Nanobody substitutions against a PqqD family chaperone

The starting design is a 120-residue nanobody set against a strand and a neighbouring helix of its target, a lasso peptide biosynthesis PqqD family chaperone from Actinomycetes. All structures here are predicted, and every binding outcome is computed from them rather than measured.

Target: MKQNDQTGATRFSRASTEYGDVVLDEKKGKYWHLNETATLVLTIFQQGGNHESAVSKLVAEYNVDAATAQVDVTVLYDQLQKVGLI

Starting design: QVQLQESGGGLVQAGGSLRLSCAASGSGLSIDAAGWYRQAPGKQRELVAHSFSSGGTIYADSVKGRFTISRDNAKNTVYLQMNSLKPEDTAVYYCNAYITIGSDPAYDYWGQGTQVTVSS

Predicted complex (target, then binder):
């Protein structure tokens, strides 16, 4: 199981369930449960999107103001990094 | 200025329930994102649950289905409802919140922690 330092690869597994998305950190053997909104942001970053794209999508999809979305994306990005999902 | 005060911790039997509260004090503030972390003796602090103003949530698998994070923006309070508690949930629980005051940038704040002890 690779750490994110050898080839730059991050390893995770993702399943959609009736509870939302379950994401496995294969390195630590830990699962995280993200709802639809958090999954949207995760997907954008995993596809190589940037903070601006994630903010724009949240504003468009969930009718939140841009300042709120910017804080949410910043905090989500930090959390997703800490748990190894990006 | 801004203070986060946790409450609701204590001693509870396995299978029991507790509700943690984290109240932000100050005027003109809004909670943007908030979460609960826990730290057991000899272990690193770990994320338990996080809530975002856009409606996003993250839960650790160990608590999904048993714990629920919620918020009451009118009271500037974040909650963690803890059901079906297990001895493994024993830890100091910390609230972390990102708070905006007026037009200032958001900053994060931490509570002092509240002890949760689950006896078998």
């Amino acid at each position: 199981m690779k750490q994110n330092d050898q080839t730059g690869a991050t390893r995770f597994s993702r399943a959609s369930t009736e509870y939302g998305d379950v994401v496995l950190d294969e390195k630590k053997g830990k699962y995280w449960h993200l709802n639809e909104t958090a999954t949207l942001v995760l997907t954008i970053f995993q596809q190589g999107g940037n903070h601006e794209s994630a903010v724009s999508k949240l504003v468009a999809e969930y009718n939140v103001d841009a300042a709120t979305a910017q804080v949410d994306v910043t905090v989500l990005y930090d959390q997703l990094q800490k748990v190894g999902l990006i | 200025q801004v203070q986060l005060q946790e409450s609701g911790g204590g001693l509870v039997q396995a299978g029991g329930s507790l509700r943690l509260s984290c109240a932000a004090s100050g005027s003109g503030l809004s909670i943007d994102a908030a979460g609960w972390y826990r730290q057991a003796p000899g272990k690193q602090r770990e994320l338990v649950a996080h809530s975002f103003s856009s409606g996003g949530t993250i839960y650790a698998d160990s608590v999904k289905g048993r714990f629920t994070i919620s918020r009451d923006n009118a009271k500037n309070t974040v909650y963690l409802q803890m059901n079906s508690l297990k001895p493994e949930d024993t830890a100091v629980y910390y609230c972390n919140a990102y708070i905006t005051i007026g037009s200032d940038p958001a900053y994060d704040y931490w509570g002092q922690g509240t002890q949760v002890t689950v006896s078998s």

Numbering is sequential along each chain, not an antibody scheme. Binder T57, Y59 and D61 pair backbone to backbone with target N35, H33 and Y31. In CDR2, binder F52 lies against target D72, V75 and L76 on the helix, while binder S53 and S54 hydrogen-bond to that aspartate. CDR1 and CDR3 touch target V71 and V75. From the framework, Y37 hydrogen-bonds to target Q79, E46 forms a salt bridge with target K30, and L47 rests on target W32.

1. If S53R is tested, it is expected to come out about level with the incumbent, here the starting design. Binder R53 keeps the backbone hydrogen bond to target D72 and adds a contact with target T68, which apparently contributes little. S53 stays.

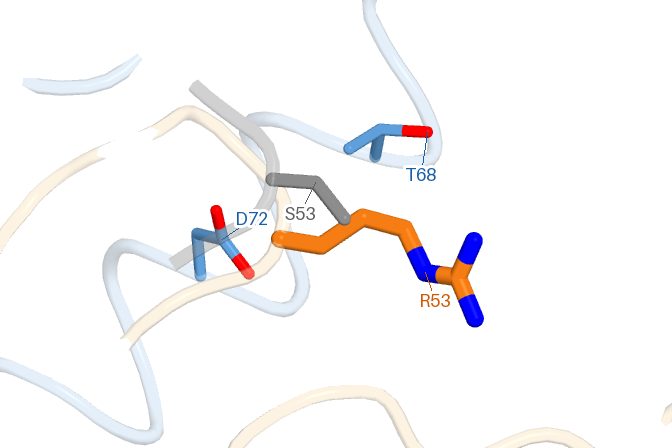
S53R beside target T68 and D72, with the old side chain gray, the new one orange and target residues blue. Each close-up shows one of several predicted models, with close polar atoms joined by dashes; the description keeps to bonds found in a majority of the models.

2. G56H against the incumbent: predicted far worse. Binder G56 only grazes target N35, T37 and A38, and with histidine there the complex cannot be placed reliably. The ring is probably too large for the gap. The substitution is dropped.

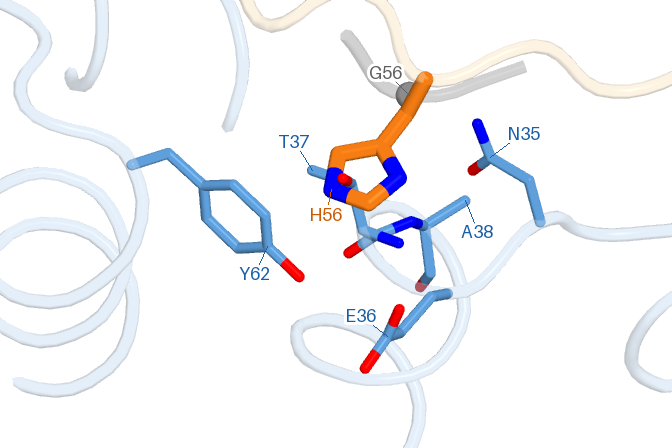
G56H laid onto the earlier design's pose, near target N35, T37 and A38.

3. Carrying D32R and Y98S, the binder is predicted to bind worse than the incumbent. Binder R32 touches target V71 as the aspartate does, but S98 hardly reaches target V75, which the tyrosine ring covers. That lost packing is the likelier cause, though the substitutions are not separated. Neither is kept.

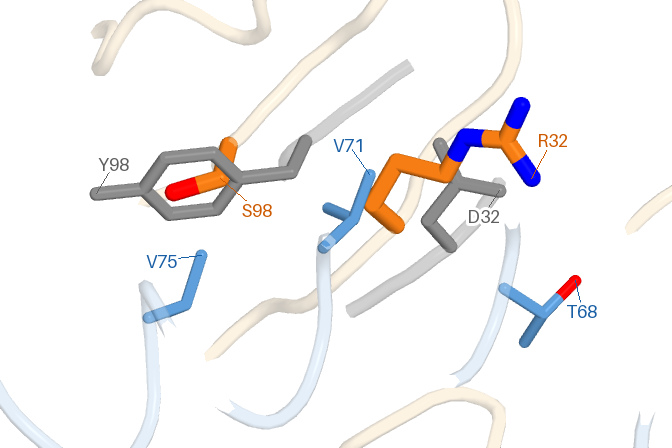
D32R and Y98S with target T68, V71 and V75.

4. With H50Y and G56N applied, modelled binding is reduced. Binder Y50 retains target Q79 and adds V75, while N56 presses against target T37 and A38 and hydrogen-bonds to both. Binder N96 and Y98 also gain contacts, but T57 loses a hydrogen bond to target N35. Crowding at position 56 may disturb its neighbour, although Y50 could share the blame. The incumbent stands.

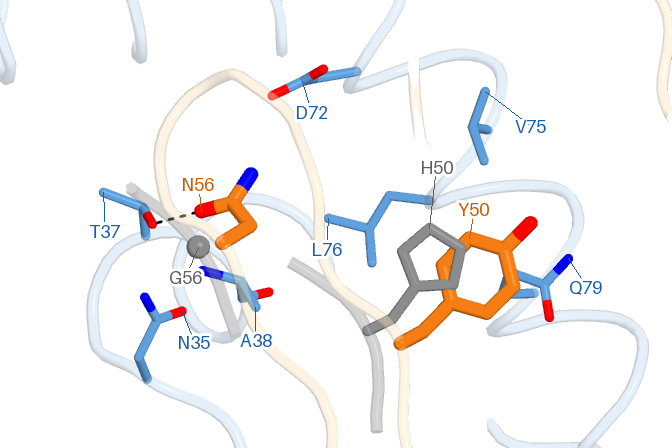
G56N and H50Y with target N35, T37, A38, V75 and Q79.

5. Once F52W is in the sequence, predicted affinity is about unchanged. The larger ring still covers target V75 and L76 and trades target D72 for Q79, while binder I58 picks up target W32. The changes seem to balance, and F52 stays.

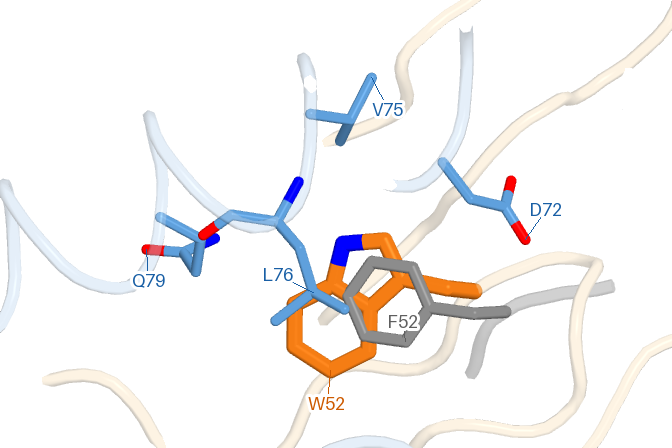
F52W with target D72, V75, L76 and Q79.

6. Once D32K and D108E are introduced, the design is computed to be a tighter binder. Binder K32 keeps the contact with target V71. D108 has no stable partner, whereas the longer E108 reaches target K82 for a salt bridge, despite nearing the like charge of target D78. Binder N96 also gains a hydrogen bond to target Q79. The salt bridge is a plausible reason, but neither substitution is isolated. Both enter the new incumbent.

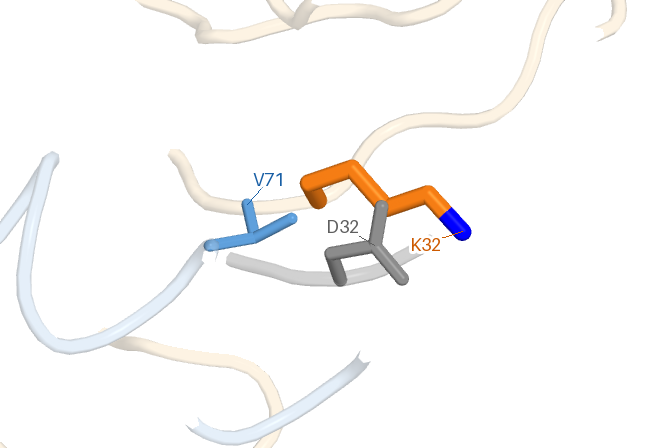
D32K beside target V71.

7. If F52N and S53R are tested together, they are expected to fall far behind the incumbent. No dependable pose emerges. In the incumbent, binder F52 covers target V75, L76 and Q79. Since S53R alone is neutral in the starting design, suspicion falls on asparagine, a polar side chain facing a largely hydrophobic patch. Both are discarded.

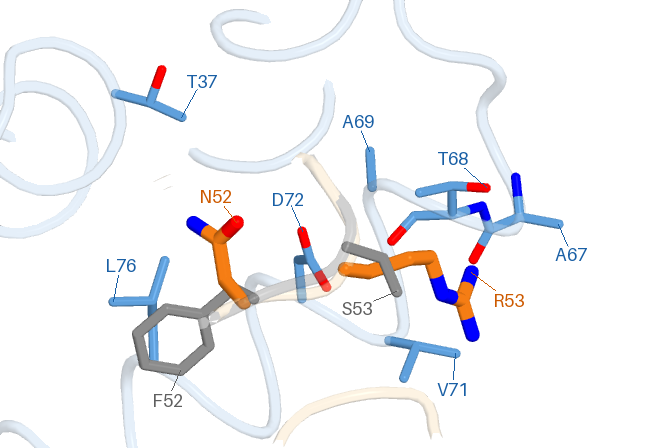
F52N and S53R laid onto the earlier design's pose, near target T68, V71, D72 and L76.

8. G55N with G56L against the incumbent: predicted far worse. Binder N55 preserves the backbone hydrogen bond to target N35, and L56 spreads across target T37, A38, D72 and L76. Binder F52 and I58 gain contacts, but S54 stops packing against target D72, and T57 again loses a hydrogen bond to target N35. Leucine may wedge the loop out of place, though losing the flexible G55 could also matter. Neither is kept.

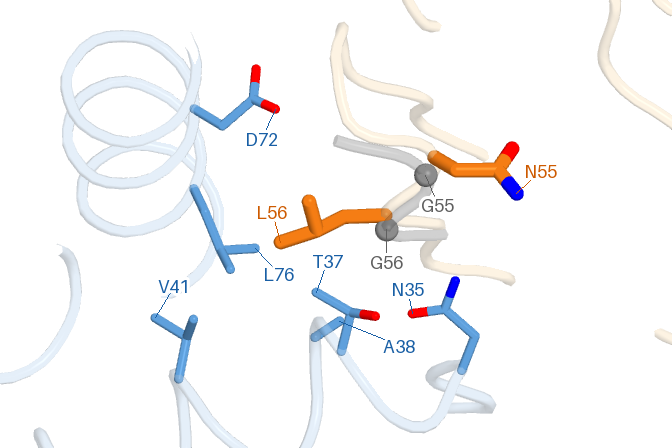
G56L and G55N with target N35, T37, A38, D72 and L76.

9. Carrying S53D and G56A, the binder is predicted to bind better than the incumbent. Binder D53 holds the same backbone hydrogen bond to target D72 as serine. A56 turns a glancing approach into packing against target T37 and A38, with no contact lost elsewhere. A methyl group plausibly fills the gap without crowding it, although D53 may contribute. Both are carried forward.

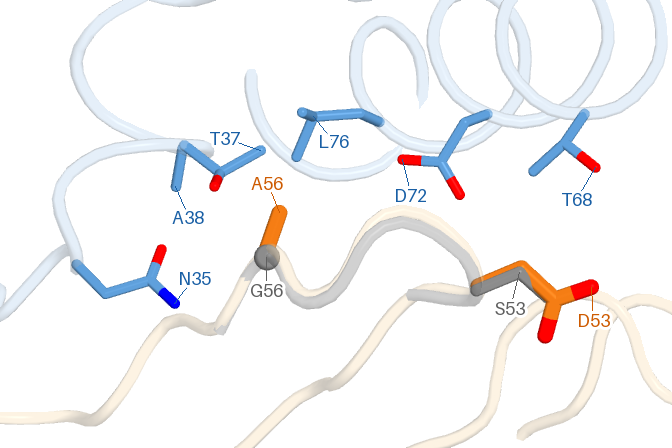
G56A and S53D with target T37, A38, T68 and D72.

10. With S54D applied, computed binding is sharply reduced. Binder S54 nestles against target V64 and D72 and hydrogen-bonds to the latter, whereas the variant has no trustworthy pose. Aspartate replaces a hydrogen-bond donor with a negative charge beside the target's carboxylate, so repulsion is likely. S54 stays.

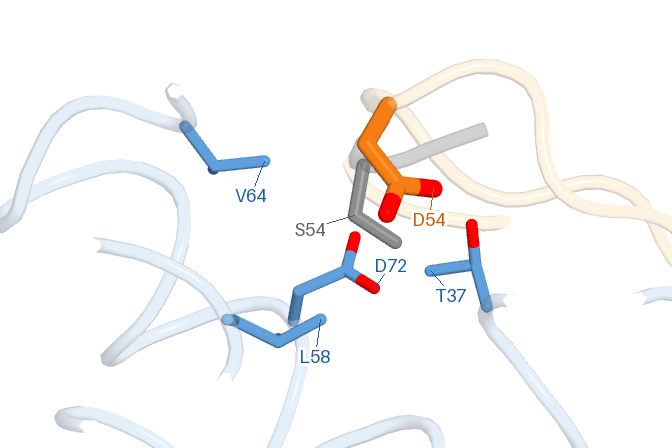
S54D laid onto the earlier design's pose, near target T37, L58, V64 and D72.

11. Once D53N and T57I are in the sequence, predicted affinity is lower. Both positions keep their backbone hydrogen bonds, but binder I57 lacks the hydroxyl with which threonine bonds to target N35. That loss is the visible explanation, though removing the charge at 53 may also count. The incumbent stands.

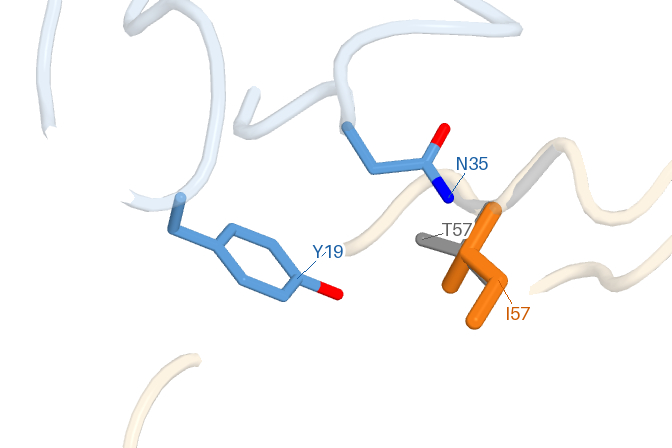
T57I with target Y19 and N35.

12. Once Y59Q and Y98H are introduced, the design is modelled as a much weaker binder. Binder Q59 still pairs with the backbone of target H33. In the incumbent, Y98 lies along target V75, D78 and Q79 and hydrogen-bonds to the last two, while the shorter H98 retains only V75. Binder Y37 and N96 also lose contacts with target Q79, though I58 gains target L76. The damage probably centres on position 98, but the pair is not separated. Both are dropped.

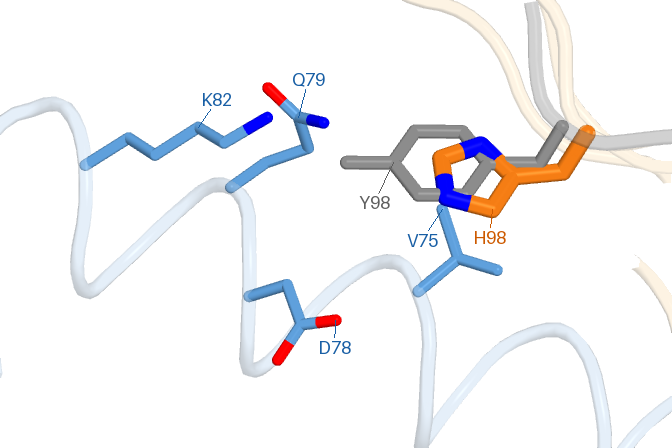
Y98H with target V75, D78, Q79 and K82.

13. If S54A and Y59S are tested, they are expected to come out behind the incumbent. Binder S59 keeps the backbone pairing with target H33. A54 still touches target V64 and D72 but loses the side-chain hydrogen bond to D72, and binder D53 now sits close to that like charge. The missing hydroxyl at 54 is a likely cost, though the lost ring at 59 cannot be excluded. Neither is kept.

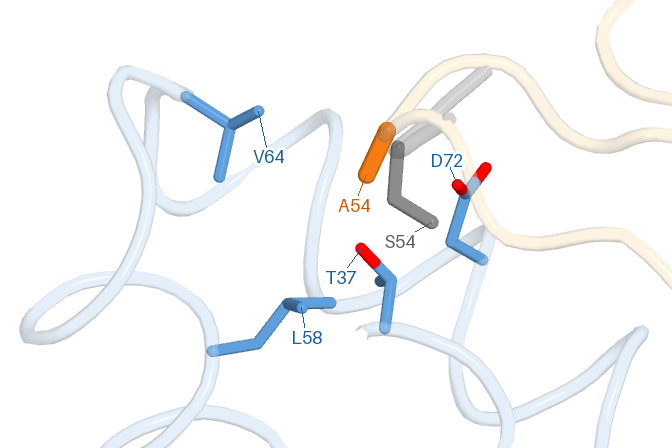
S54A with target T37, L58, V64 and D72.

14. I58A with Y98W against the incumbent: predicted far worse. The pose is too uncertain to read new contacts. Alanine presumably gives up the packing of binder I58 against target L34, and tryptophan lacks the hydroxyl that Y98 offers near target D78 and Q79. Either could be responsible, and both are discarded.

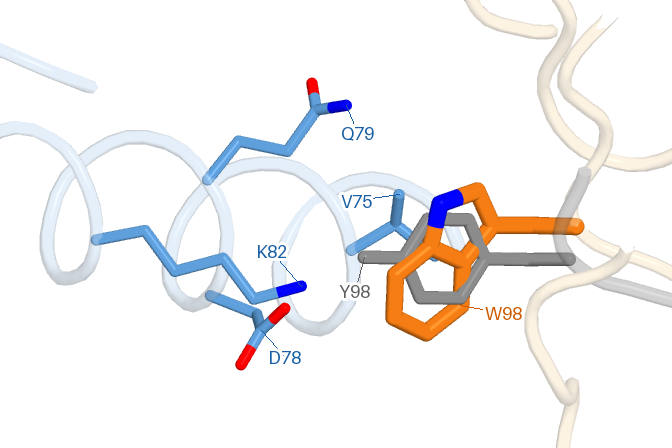
Y98W with target V75, D78, Q79 and K82.

15. Carrying F52T, the binder is predicted to bind better than the incumbent. Binder T52 gives up target Q79 but keeps V75 and L76, and now both touches and hydrogen-bonds to target D72. Binder A56 gains target L76 and I58 gains target L80, while Y98 loses its packing against target D78 and Q79. Threonine seems to suit this mixed surface, offering a methyl to the hydrophobic residues and a hydroxyl to the carboxylate. This variant becomes the incumbent.

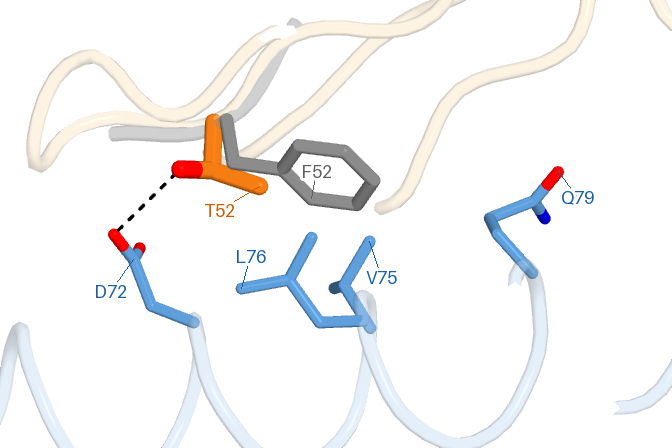
F52T with target D72, V75, L76 and Q79.

16. With T52Y and S54N applied, modelled binding is greatly reduced. Both small binder side chains that hydrogen-bond to target D72 are replaced, and no reliable pose results. Phenylalanine and tryptophan fit at 52 in earlier designs, so a ring alone may not explain the loss, and N54 may be crowding the site. The incumbent stands.

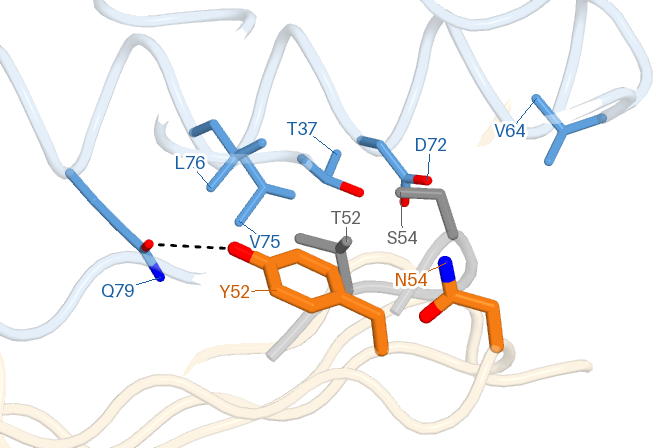
T52Y and S54N laid onto the earlier design's pose, near target V64, D72, V75 and L76.

17. Once K32R and Y59F are in the sequence, predicted affinity is essentially unchanged. Binder R32 rests against target V71 as lysine does, and F59 keeps the backbone pairing with target H33. Both conservative substitutions appear tolerated, but neither is carried forward.

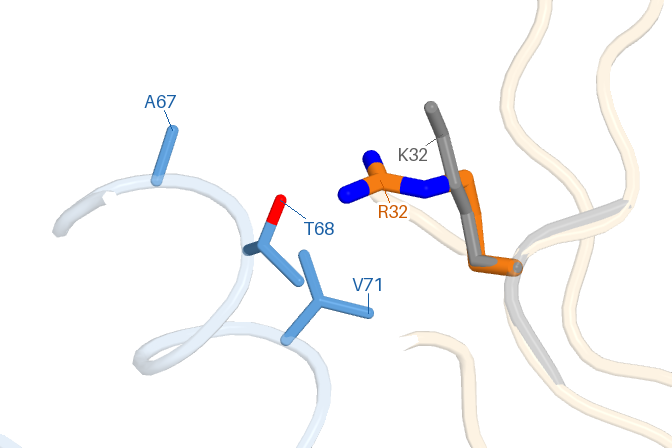
K32R with target A67, T68 and V71.

The best design overall is variant 15, which carries D32K, F52T, S53D, G56A and D108E. It is predicted to bind far better than the starting design, and its interface is modelled with confidence.

Final design: QVQLQESGGGLVQAGGSLRLSCAASGSGLSIKAAGWYRQAPGKQRELVAHSTDSGATIYADSVKGRFTISRDNAKNTVYLQMNSLKPEDTAVYYCNAYITIGSDPAYEYWGQGTQVTVSS

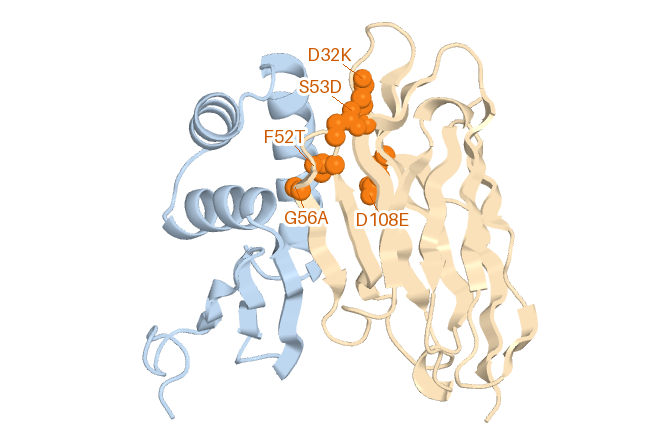
The final complex, with the target pale blue, the binder pale orange and side chains that differ from the start as orange spheres.

Along the target's strand, the predictions favor backbone pairing through binder positions 57, 59 and 61, with threonine at 57 adding a hydrogen bond to target N35 and a hydrophobic I58 meeting target L34 and L80. Tyrosine or phenylalanine serves at 59. Binder 56 appears to need a very small side chain against target T37 and A38: alanine belongs to an improved variant, whereas histidine, asparagine and leucine occur only in poorer ones, even where they add contacts.

Along the helix, the predictions favor small hydroxyl donors around target D72, namely threonine at binder 52 and serine at 54, with 52 also covering target V75 and L76. Tyrosine at binder 98 spans target V75, D78 and Q79, and every variant replacing it fares worse, though always alongside another substitution. Glutamate at binder 108, facing target K82, is favored together with a basic residue at 32. Binder 53 bonds through its backbone and seems more permissive. The framework contacts of Y37, E46 and L47 are present in both the first and final designs but are never varied.

In the binder, the predictions argue against negative charge or loss of the hydroxyl at 54, bulk at 56, a polar amide at 52, and giving up the hydrogen bonds of T57 or Y98.